Interviewer: A tyrosine sits in a loop of our target, the molybdopterin synthase sulfur carrier subunit from Thermodesulfobacteriota, and two loops of a nanobody meet around it.

The target sequence is MGLLFMALKVFLSSTLRKYYPGYESSAGIDFHLEEGTSVAALLRNLKIPQKWVKIVMVDGVNAAFDHPLEGNERVAFFPPVGGG

The starting nanobody is QVQLVESGGGLVQTGGSLRLSCAASGRTDSIKSMGWFRQAPGKEREFVSSIILGIGRTFYANSVKGRFTISRDNAKNTVYLQMNSLKAEDTAVYYCAAARRILVNGPRPELYDYWGQGTQVTVSS

Folding the sequences together gives this model.
């Protein structure tokens, strides 16, 4: 029961939304991934170039690209924008 | 409210081809992903293929890669599953499914909000 309902949710900020037309911030993107998958691997699976991601937040906390994911987190990606 | 109607199932010989269609009607502007699942007698419903409608990105179960192709026709609110090089193990009821969310690699049936009634595909030797 529990593991079948655990899905990672991805939220995209600003210009990163262009990779997924139809993106709605209230829903995000549901992603099924294997436990232990890194943030970098998640970006590769999303087809978002890592160079366009400045900040990664995992469950509200800054994380590195090599951070391993369990598969139930809320992950937010923010681009390198000026003035911020 | 969304309704999904599958068609295109039938009887085909091993090595043959079939094309399944799934027509969506109702509030189709809310649908972000669609996919195909199948269920053989005595087995659990298994993922076959899916597509993110907005960008056309596709996903496939390993057992069908290279043989099956999912596609869409935006004007008709329809997705297709072209099934080539059919094998006996492809025999199943094929179900169309749709989700109101973008699903990246969404193989689990519980992620889908709407389901068709299914169409039988039978592959005989």
């Amino acid at each position: 029961m529990g593991l079948l309902f655990m899905a990672l949710k991805v939220f995209l900020s600003s210009t990163l939304r262009k990779y997924y037309p139809g993106y709605e911030s209230s829903a995000g993107i549901d992603f099924h991934l294997e436990e232990g998958t890194s943030v970098a691997a998640l970006l590769r699976n999303l087809k978002i170039p890592q160079k366009w991601v400045k900040i990664v937040m995992v469950d509200g906390v800054n994380a590195a690209f090599d951070h391993p994911l369990e598969g139930n987190e809320r992950v937010a990606f923010f681009p390198p924008v000026g003035g911020g | 409210q969304v309704q999904l109607v599958e068609s295109g199932g039938g009887l085909v010989q091993t090595g043959g081809s079939l094309r399944l269609s799934c027509a969506a009607s109702g509030r189709t502007d809310s649908i972000k992903s669609m996919g195909w699942f199948r269920q053989a007698p005595g087995k659990e419903r298994e993922f076959v293929s899916s597509i993110i409608l907005g960008i056309g990105r596709t996903f496939y179960a390993n057992s069908v890669k290279g043989r099956f192709t999912i596609s869409r026709d935006n004007a008709k609110n329809t997705v297709y599953l072209q099934m080539n090089s059919l094998k006996a193990e492809d025999t199943a009821v094929y179900y169309c499914a749709a989700a109101r969310r973008i699903l990246v690699n969404g193989p689990r049936p519980e992620l889908y909000d709407y389901w068709g009634q299914g169409t039988q595909v039978t592959v005989s030797s």

How do they fit together?

Designer: All structures and binding effects here are model predictions, and experiments might show something different. Numbering sequentially along each chain, that tyrosine is Y20, touched by the binder's CDR2 and CDR3. CDR3 also pairs backbone to backbone with the target strand running from I29 to H32, while CDR1 reaches target E24.

Interviewer: The first round makes N105→Q and R108→F in CDR3. N105 hydrogen-bonds to target H32's backbone, and R108 to H32 and the L4 and M6 backbones. Harmful or helpful?

Designer: Harmful, the predictions suggest, so the starting design stays. No reliable pose emerges. Phenylalanine cannot make arginine's hydrogen bonds, but neither change is tested alone.

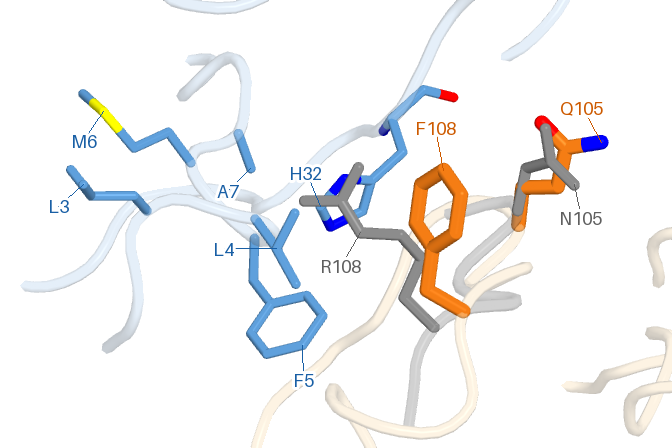
N105→Q and R108→F near target L4, M6 and H32, with old side chains gray, new ones orange and target residues blue. Each close-up shows one of several predicted models, with close polar atoms joined by dashes; the text goes by what most predictions agree on, which may be fewer bonds.

Interviewer: Identify the impact of V104→I and L111→P in CDR3. V104 lies against target Y20, I29 and F31 and pairs with D30's backbone; L111 has no steady partner.

Designer: Predicted binding strengthens, making this the current lead. I104 keeps those contacts and adds a backbone bond to target H32, P111 grazes D30, and binder R57 loses its bond to Y20. The extra carbon may fill the hydrophobic patch better, though proline could contribute.

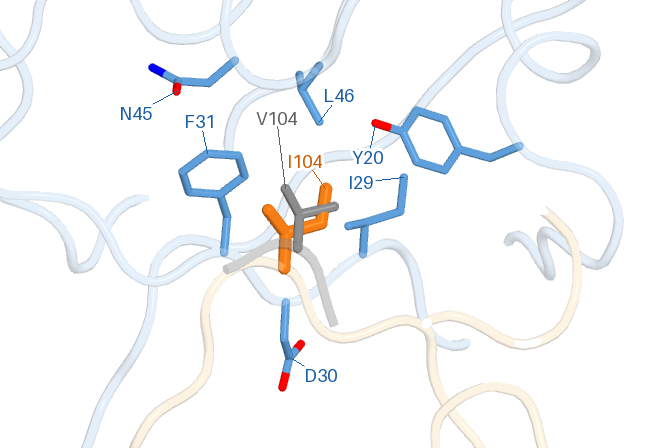
V104→I among target Y20, I29, D30 and F31.

Interviewer: Binder K32 forms a salt bridge with target E24, and P107 rests on target H32. True or false: K32→Y with P107→L binds less well than the current lead.

Designer: True, far less well by prediction, with no dependable pose. I suspect the salt bridge, since tyrosine has no positive charge to offer E24.

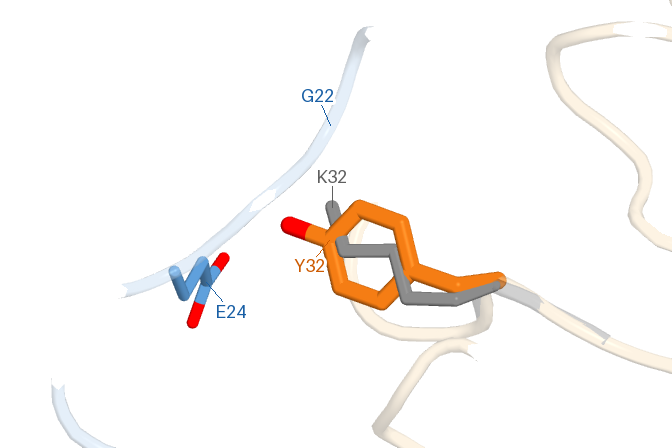
K32→Y near target G22 and E24, overlaid on the earlier pose.

Interviewer: Next come R57→H, I104→Y and N105→S. R57 in CDR2 touches target N45 and K47, I104 occupies the hydrophobic patch, and N105 bonds to target H32. Do they help or harm?

Designer: They do great harm in the model, and the binder cannot be placed confidently. Tyrosine may crowd the patch, and histidine lacks arginine's reach.

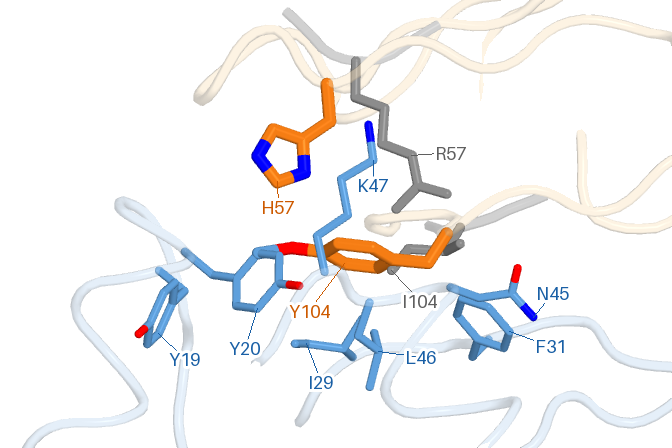
I104→Y and R57→H near target Y20, F31, N45 and K47.

Interviewer: L103 leans on target D30, which P111 only brushes. What do L103→R and P111→L do to binding strength?

Designer: It is predicted to fall sharply. Arginine beside aspartate sounds attractive, but without a trustworthy pose, the contacts offer no explanation.

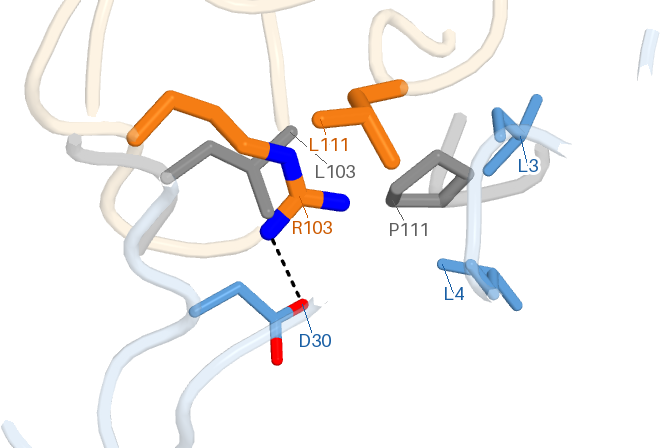
L103→R and P111→L near target L3, L4 and D30.

Interviewer: N105 bonds to the backbone of target H32, a residue G106 hardly reaches. True or false: N105→H with G106→L weakens binding.

Designer: False; predicted binding is far better, and this becomes the current lead. H105 lies against target F31 and H32 and hydrogen-bonds to N45, while L106 covers A7, D30 and H32. Binder R57 leaves K47 and gains a bond to N45, and P107 leaves H32. Together the larger side chains probably bury more of the strand.

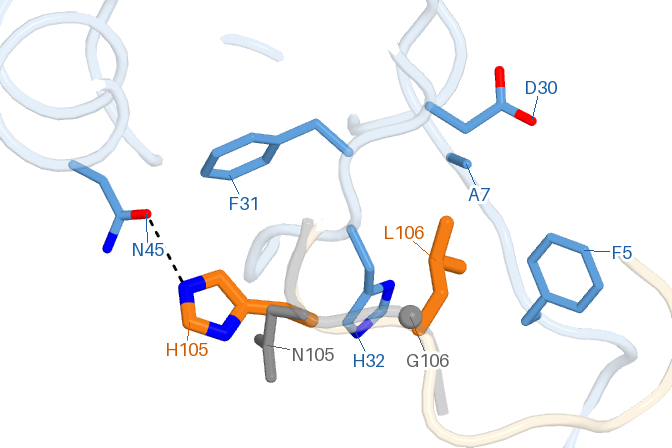
N105→H and G106→L beside target A7, F31, H32 and N45.

Interviewer: Are I55→P, L103→Y and L106→D harmful or helpful? I55 in CDR2 contacts target Y20 and P21, L103 meets D30, and L106 covers A7, D30 and H32.

Designer: Very harmful, as computed, with no convincing pose. Aspartate could repel target D30, and proline might distort CDR2, but their shares cannot be separated.

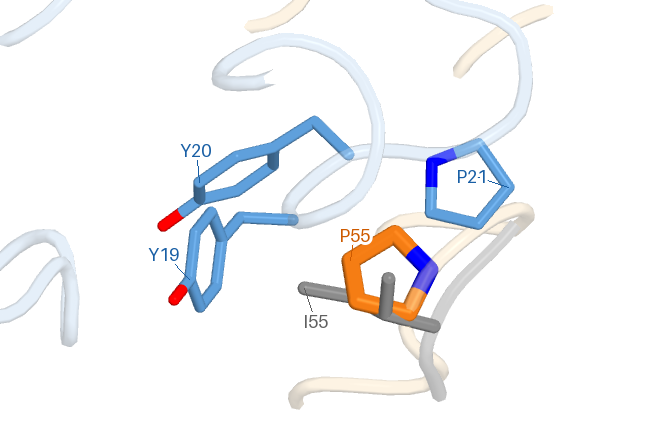
I55→P near target Y20 and P21, overlaid on the earlier pose.

Interviewer: Identify the effect of G54→V, I102→P and R108→K. G54 skims target P21, I102 touches Y20 and I29 and pairs with D30's backbone, and R108 now rests on F5.

Designer: Modelled binding drops steeply, and the binder shifts. V54 meets target Y20 and P21, P102 moves to F31 and H32, K108 grazes L4, and the E24 salt bridge disappears. Proline has no backbone hydrogen to donate, which plausibly upsets the strand pairing.

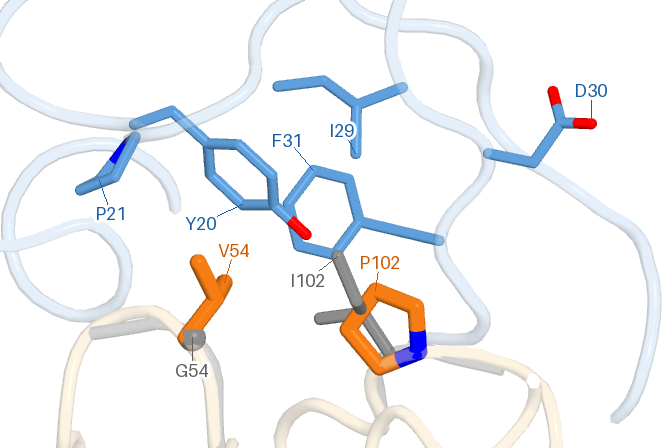
I102→P and G54→V near target Y20, P21 and F31, with the old binder overlaid on the new pose.

Interviewer: H105 contacts target F31, H32 and N45, L106 covers A7, D30 and H32, and R108 meets F5. True or false: H105→N, L106→G and R108→S loosen binding.

Designer: True, by prediction. All three smaller residues make only glancing contact, consistent with this stretch of CDR3 needing some bulk.

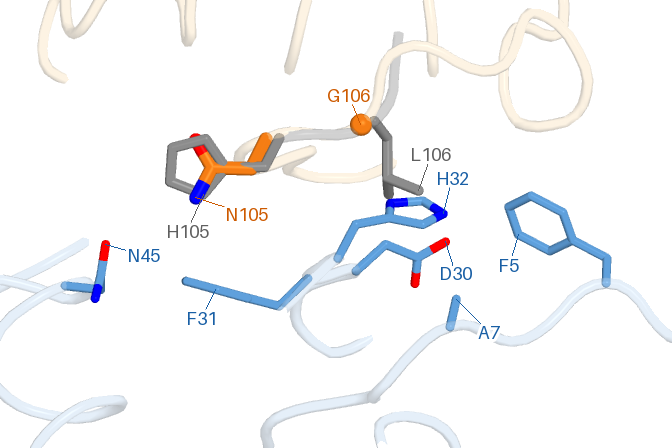
H105→N and L106→G beside target A7, F31, H32 and N45.

Interviewer: In CDR2, I52 has no steady partner, while I55 touches target Y20 and P21. Is I52→L with I55→L harmful or helpful?

Designer: Neither, apparently: predicted binding is about the same, so the current lead stays. L55 keeps both contacts, and L52 reaches target Y20 without evident gain.

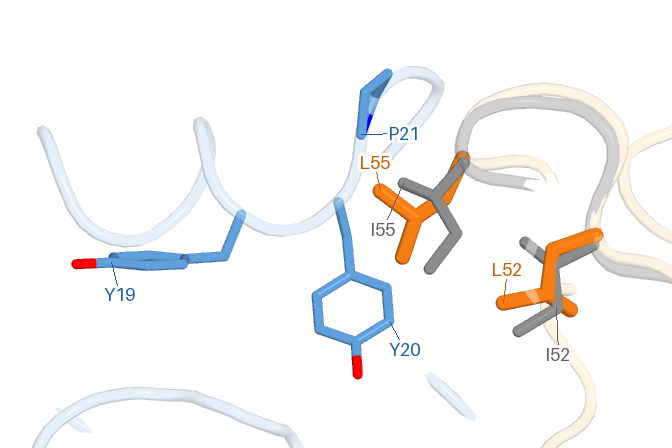
I52→L and I55→L beside target Y19, Y20 and P21.

Interviewer: What is the impact of I55→F, L103→Y and I104→T? The old residues touch the target's Y20 and P21, its D30, and its hydrophobic patch, respectively.

Designer: Expected binding decreases greatly, and the pose is unresolved. Threonine's hydroxyl may suit the greasy patch poorly, though either new ring could also interfere.

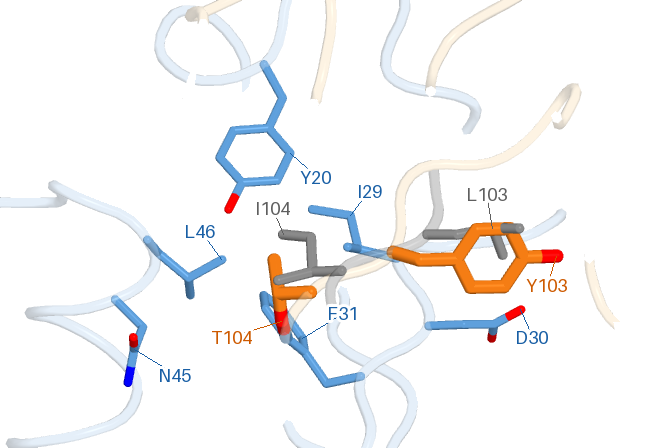
I104→T and L103→Y near target Y20, I29, D30 and F31.

Interviewer: S33 in CDR1 makes no lasting contact, and G54 skims target P21. True or false: S33→N with G54→P falls short of the current lead.

Designer: True, it binds less well in the model. P54 settles against target P21, N33 stays unengaged, and binder K32 loses a hydrogen bond to target G22's backbone. That loss may matter, but its cause is unclear.

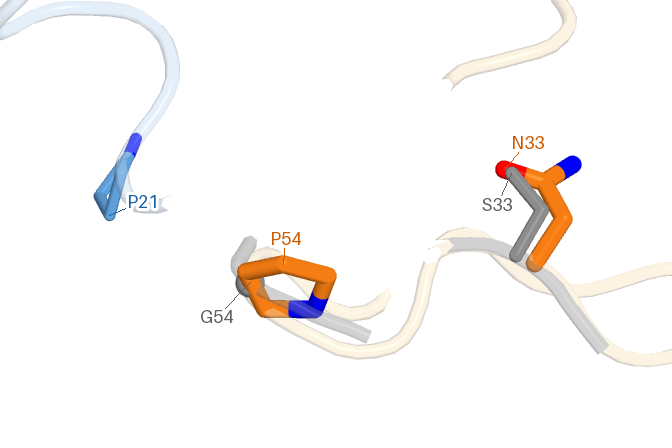
G54→P and S33→N with target P21.

Interviewer: Now K32→Y, R101→K and I102→F. K32 and R101 form salt bridges with target E24 and D30, respectively, and I102 contacts Y20, I29 and D30. Helpful or harmful?

Designer: Severely harmful, according to the prediction, which finds no firm pose. Losing the charge facing E24 or crowding Y20 with a ring could each be responsible.

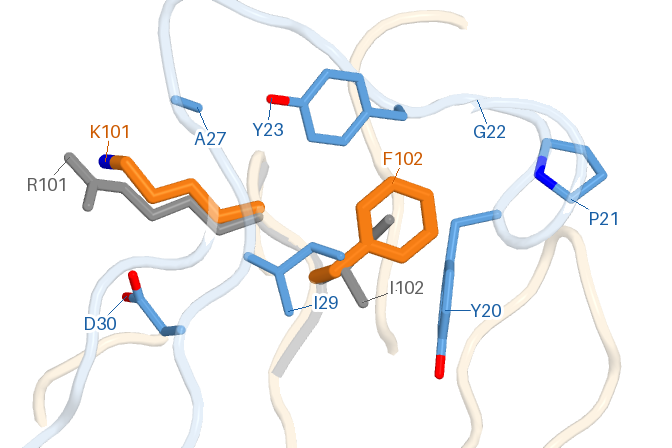
I102→F and R101→K near target Y20, I29 and D30, overlaid on the earlier pose.

Interviewer: Identify the impact of combining I52→L, G54→P and I55→L. I52 lacks a steady partner, G54 skims target P21, and I55 touches Y20 and P21.

Designer: Computed binding strength increases, and all three carry forward. L52 meets target Y20, P54 meets P21, and L55 meets both, while binder R57 regains Y20 and K47. The leucines alone are neutral, so proline makes the difference in this setting, perhaps by stiffening CDR2 in a suitable shape.

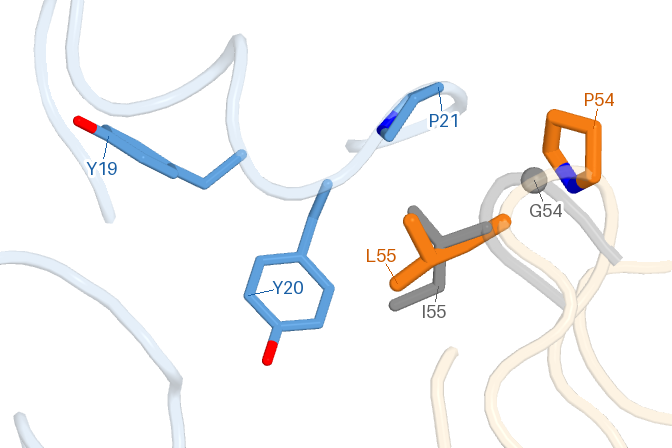
I55→L and G54→P beside target Y19, Y20 and P21.

Interviewer: Binder S33, G56 and P107 have no stable target contacts at this point. True or false: S33→N, G56→D and P107→L weaken binding.

Designer: False; it is predicted to bind better and becomes the current lead. None of the new residues engages the target steadily, so the effect is presumably indirect. Binder K32 gains contact with target G22 and E110 with F5, while R57 loses its bond to Y20.

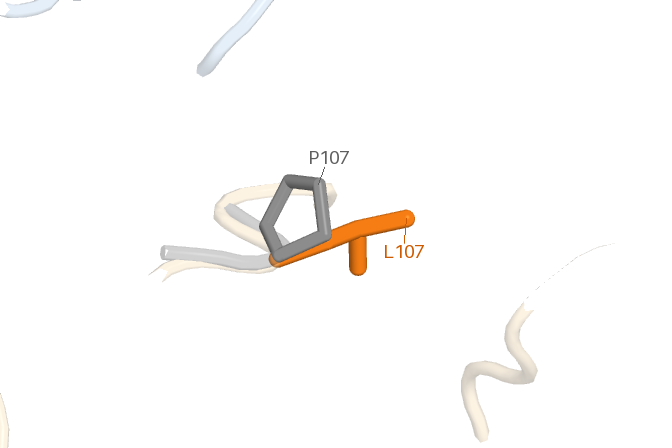
P107→L, with no target residue close enough to draw.

Interviewer: L55 touches target Y20 and P21, and I104 sits against Y20, I29 and F31. Do L55→I and I104→F help or harm?

Designer: They harm predicted binding greatly. I55 keeps the same partners. F104 retains its backbone bonds but leaves target I29 and reaches N45 and L46, while binder R57 loses a bond to N45. The ring is probably too large to sit as isoleucine does.

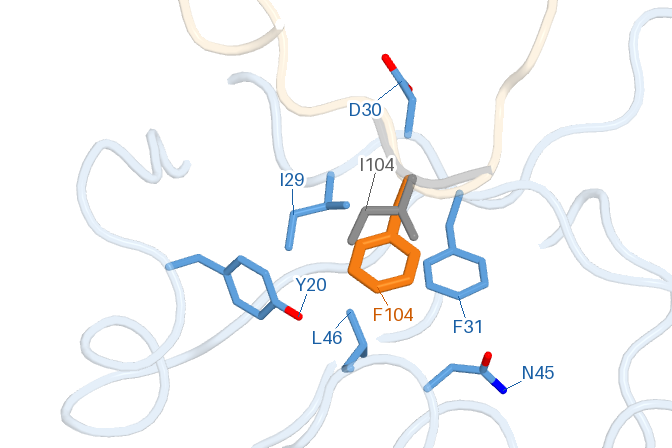
I104→F among target Y20, I29, F31, N45 and L46.

Interviewer: With I104 in that patch and R108 on target F5, how do I104→Y and R108→K affect binding?

Designer: It weakens drastically in the model, leaving no credible pose. This again suggests that rings fit poorly at 104, although lysine may share the blame.

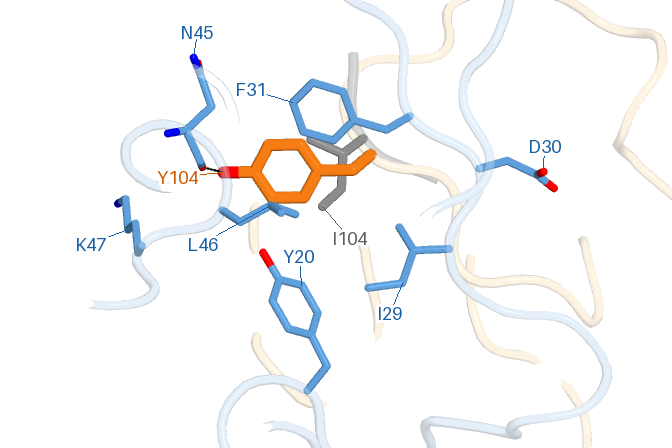
I104→Y among target Y20, I29, F31 and N45.

Interviewer: R101 bridges to target D30 near K9, I102 touches Y20 and I29, and L106 covers A7, D30 and H32. True or false: R101→I, I102→K and L106→F reduce binding.

Designer: True, and the predicted loss is large, with no settled pose. Removing a salt bridge while putting a charge against hydrophobic residues is a likely explanation.

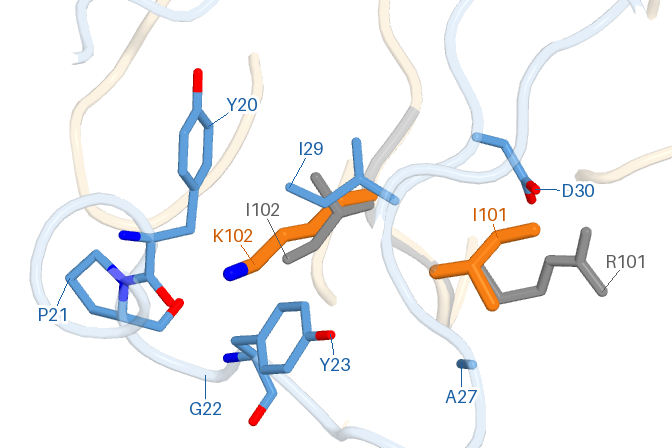
I102→K and R101→I near target Y20, I29 and D30, overlaid on the earlier pose.

Interviewer: R57 hydrogen-bonds to target N45 and lies along K47, I102 touches Y20 and I29, and R108 meets F5. Are R57→G, I102→V and R108→Y harmful or helpful?

Designer: Very harmful, by prediction, and the binder's placement is uncertain. Glycine cannot replace arginine's side-chain bonds, and valine may leave a gap, but no change is isolated.

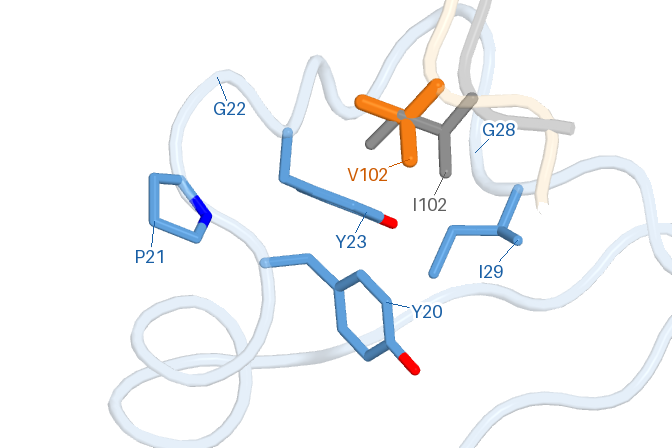
I102→V near target Y20 and I29, overlaid on the earlier pose.

Interviewer: Which design is best overall?

Designer: The one from round fifteen, predicted to bind far better than the start. It carries S33→N, I52→L, G54→P, I55→L, G56→D, V104→I, N105→H, G106→L, P107→L and L111→P.

Its sequence is QVQLVESGGGLVQTGGSLRLSCAASGRTDSIKNMGWFRQAPGKEREFVSSILLPLDRTFYANSVKGRFTISRDNAKNTVYLQMNSLKAEDTAVYYCAAARRILIHLLRPEPYDYWGQGTQVTVSS

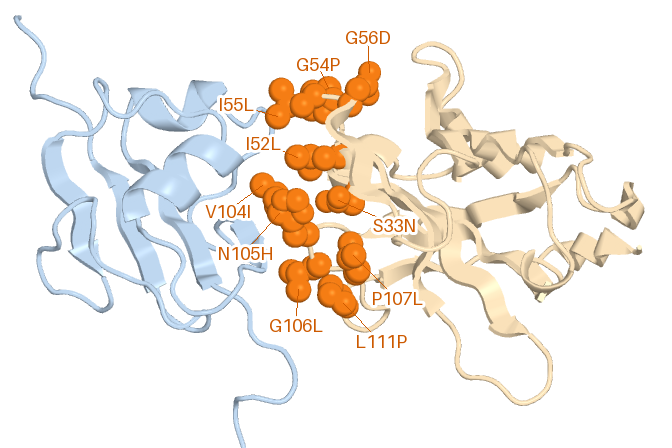
The final complex, with the target pale blue, the binder pale orange and side chains that differ from the start as orange spheres.

Interviewer: What does this target want from a binder?

Designer: The predictions favor a CDR3 that pairs with the backbone of target D30 and H32, with isoleucines at 102 and 104 against the patch formed by Y20, I29 and F31. Alongside them, binder L103 rests on D30, and H105 and L106 together cover the strand, the histidine also bonding to N45. In CDR2, they favor L52, P54 and L55 as a nonpolar set around target Y20 and P21. Long, basic side chains suit the polar partners: binder K32 for target E24, R101 for D30, and R57 for N45.

Because the changes come in groups, the warnings are inferences. The predictions disfavor aromatic or polar residues at 104, replacing the isoleucine at 102, an acid at 106, and giving up the salt bridges to E24 and D30.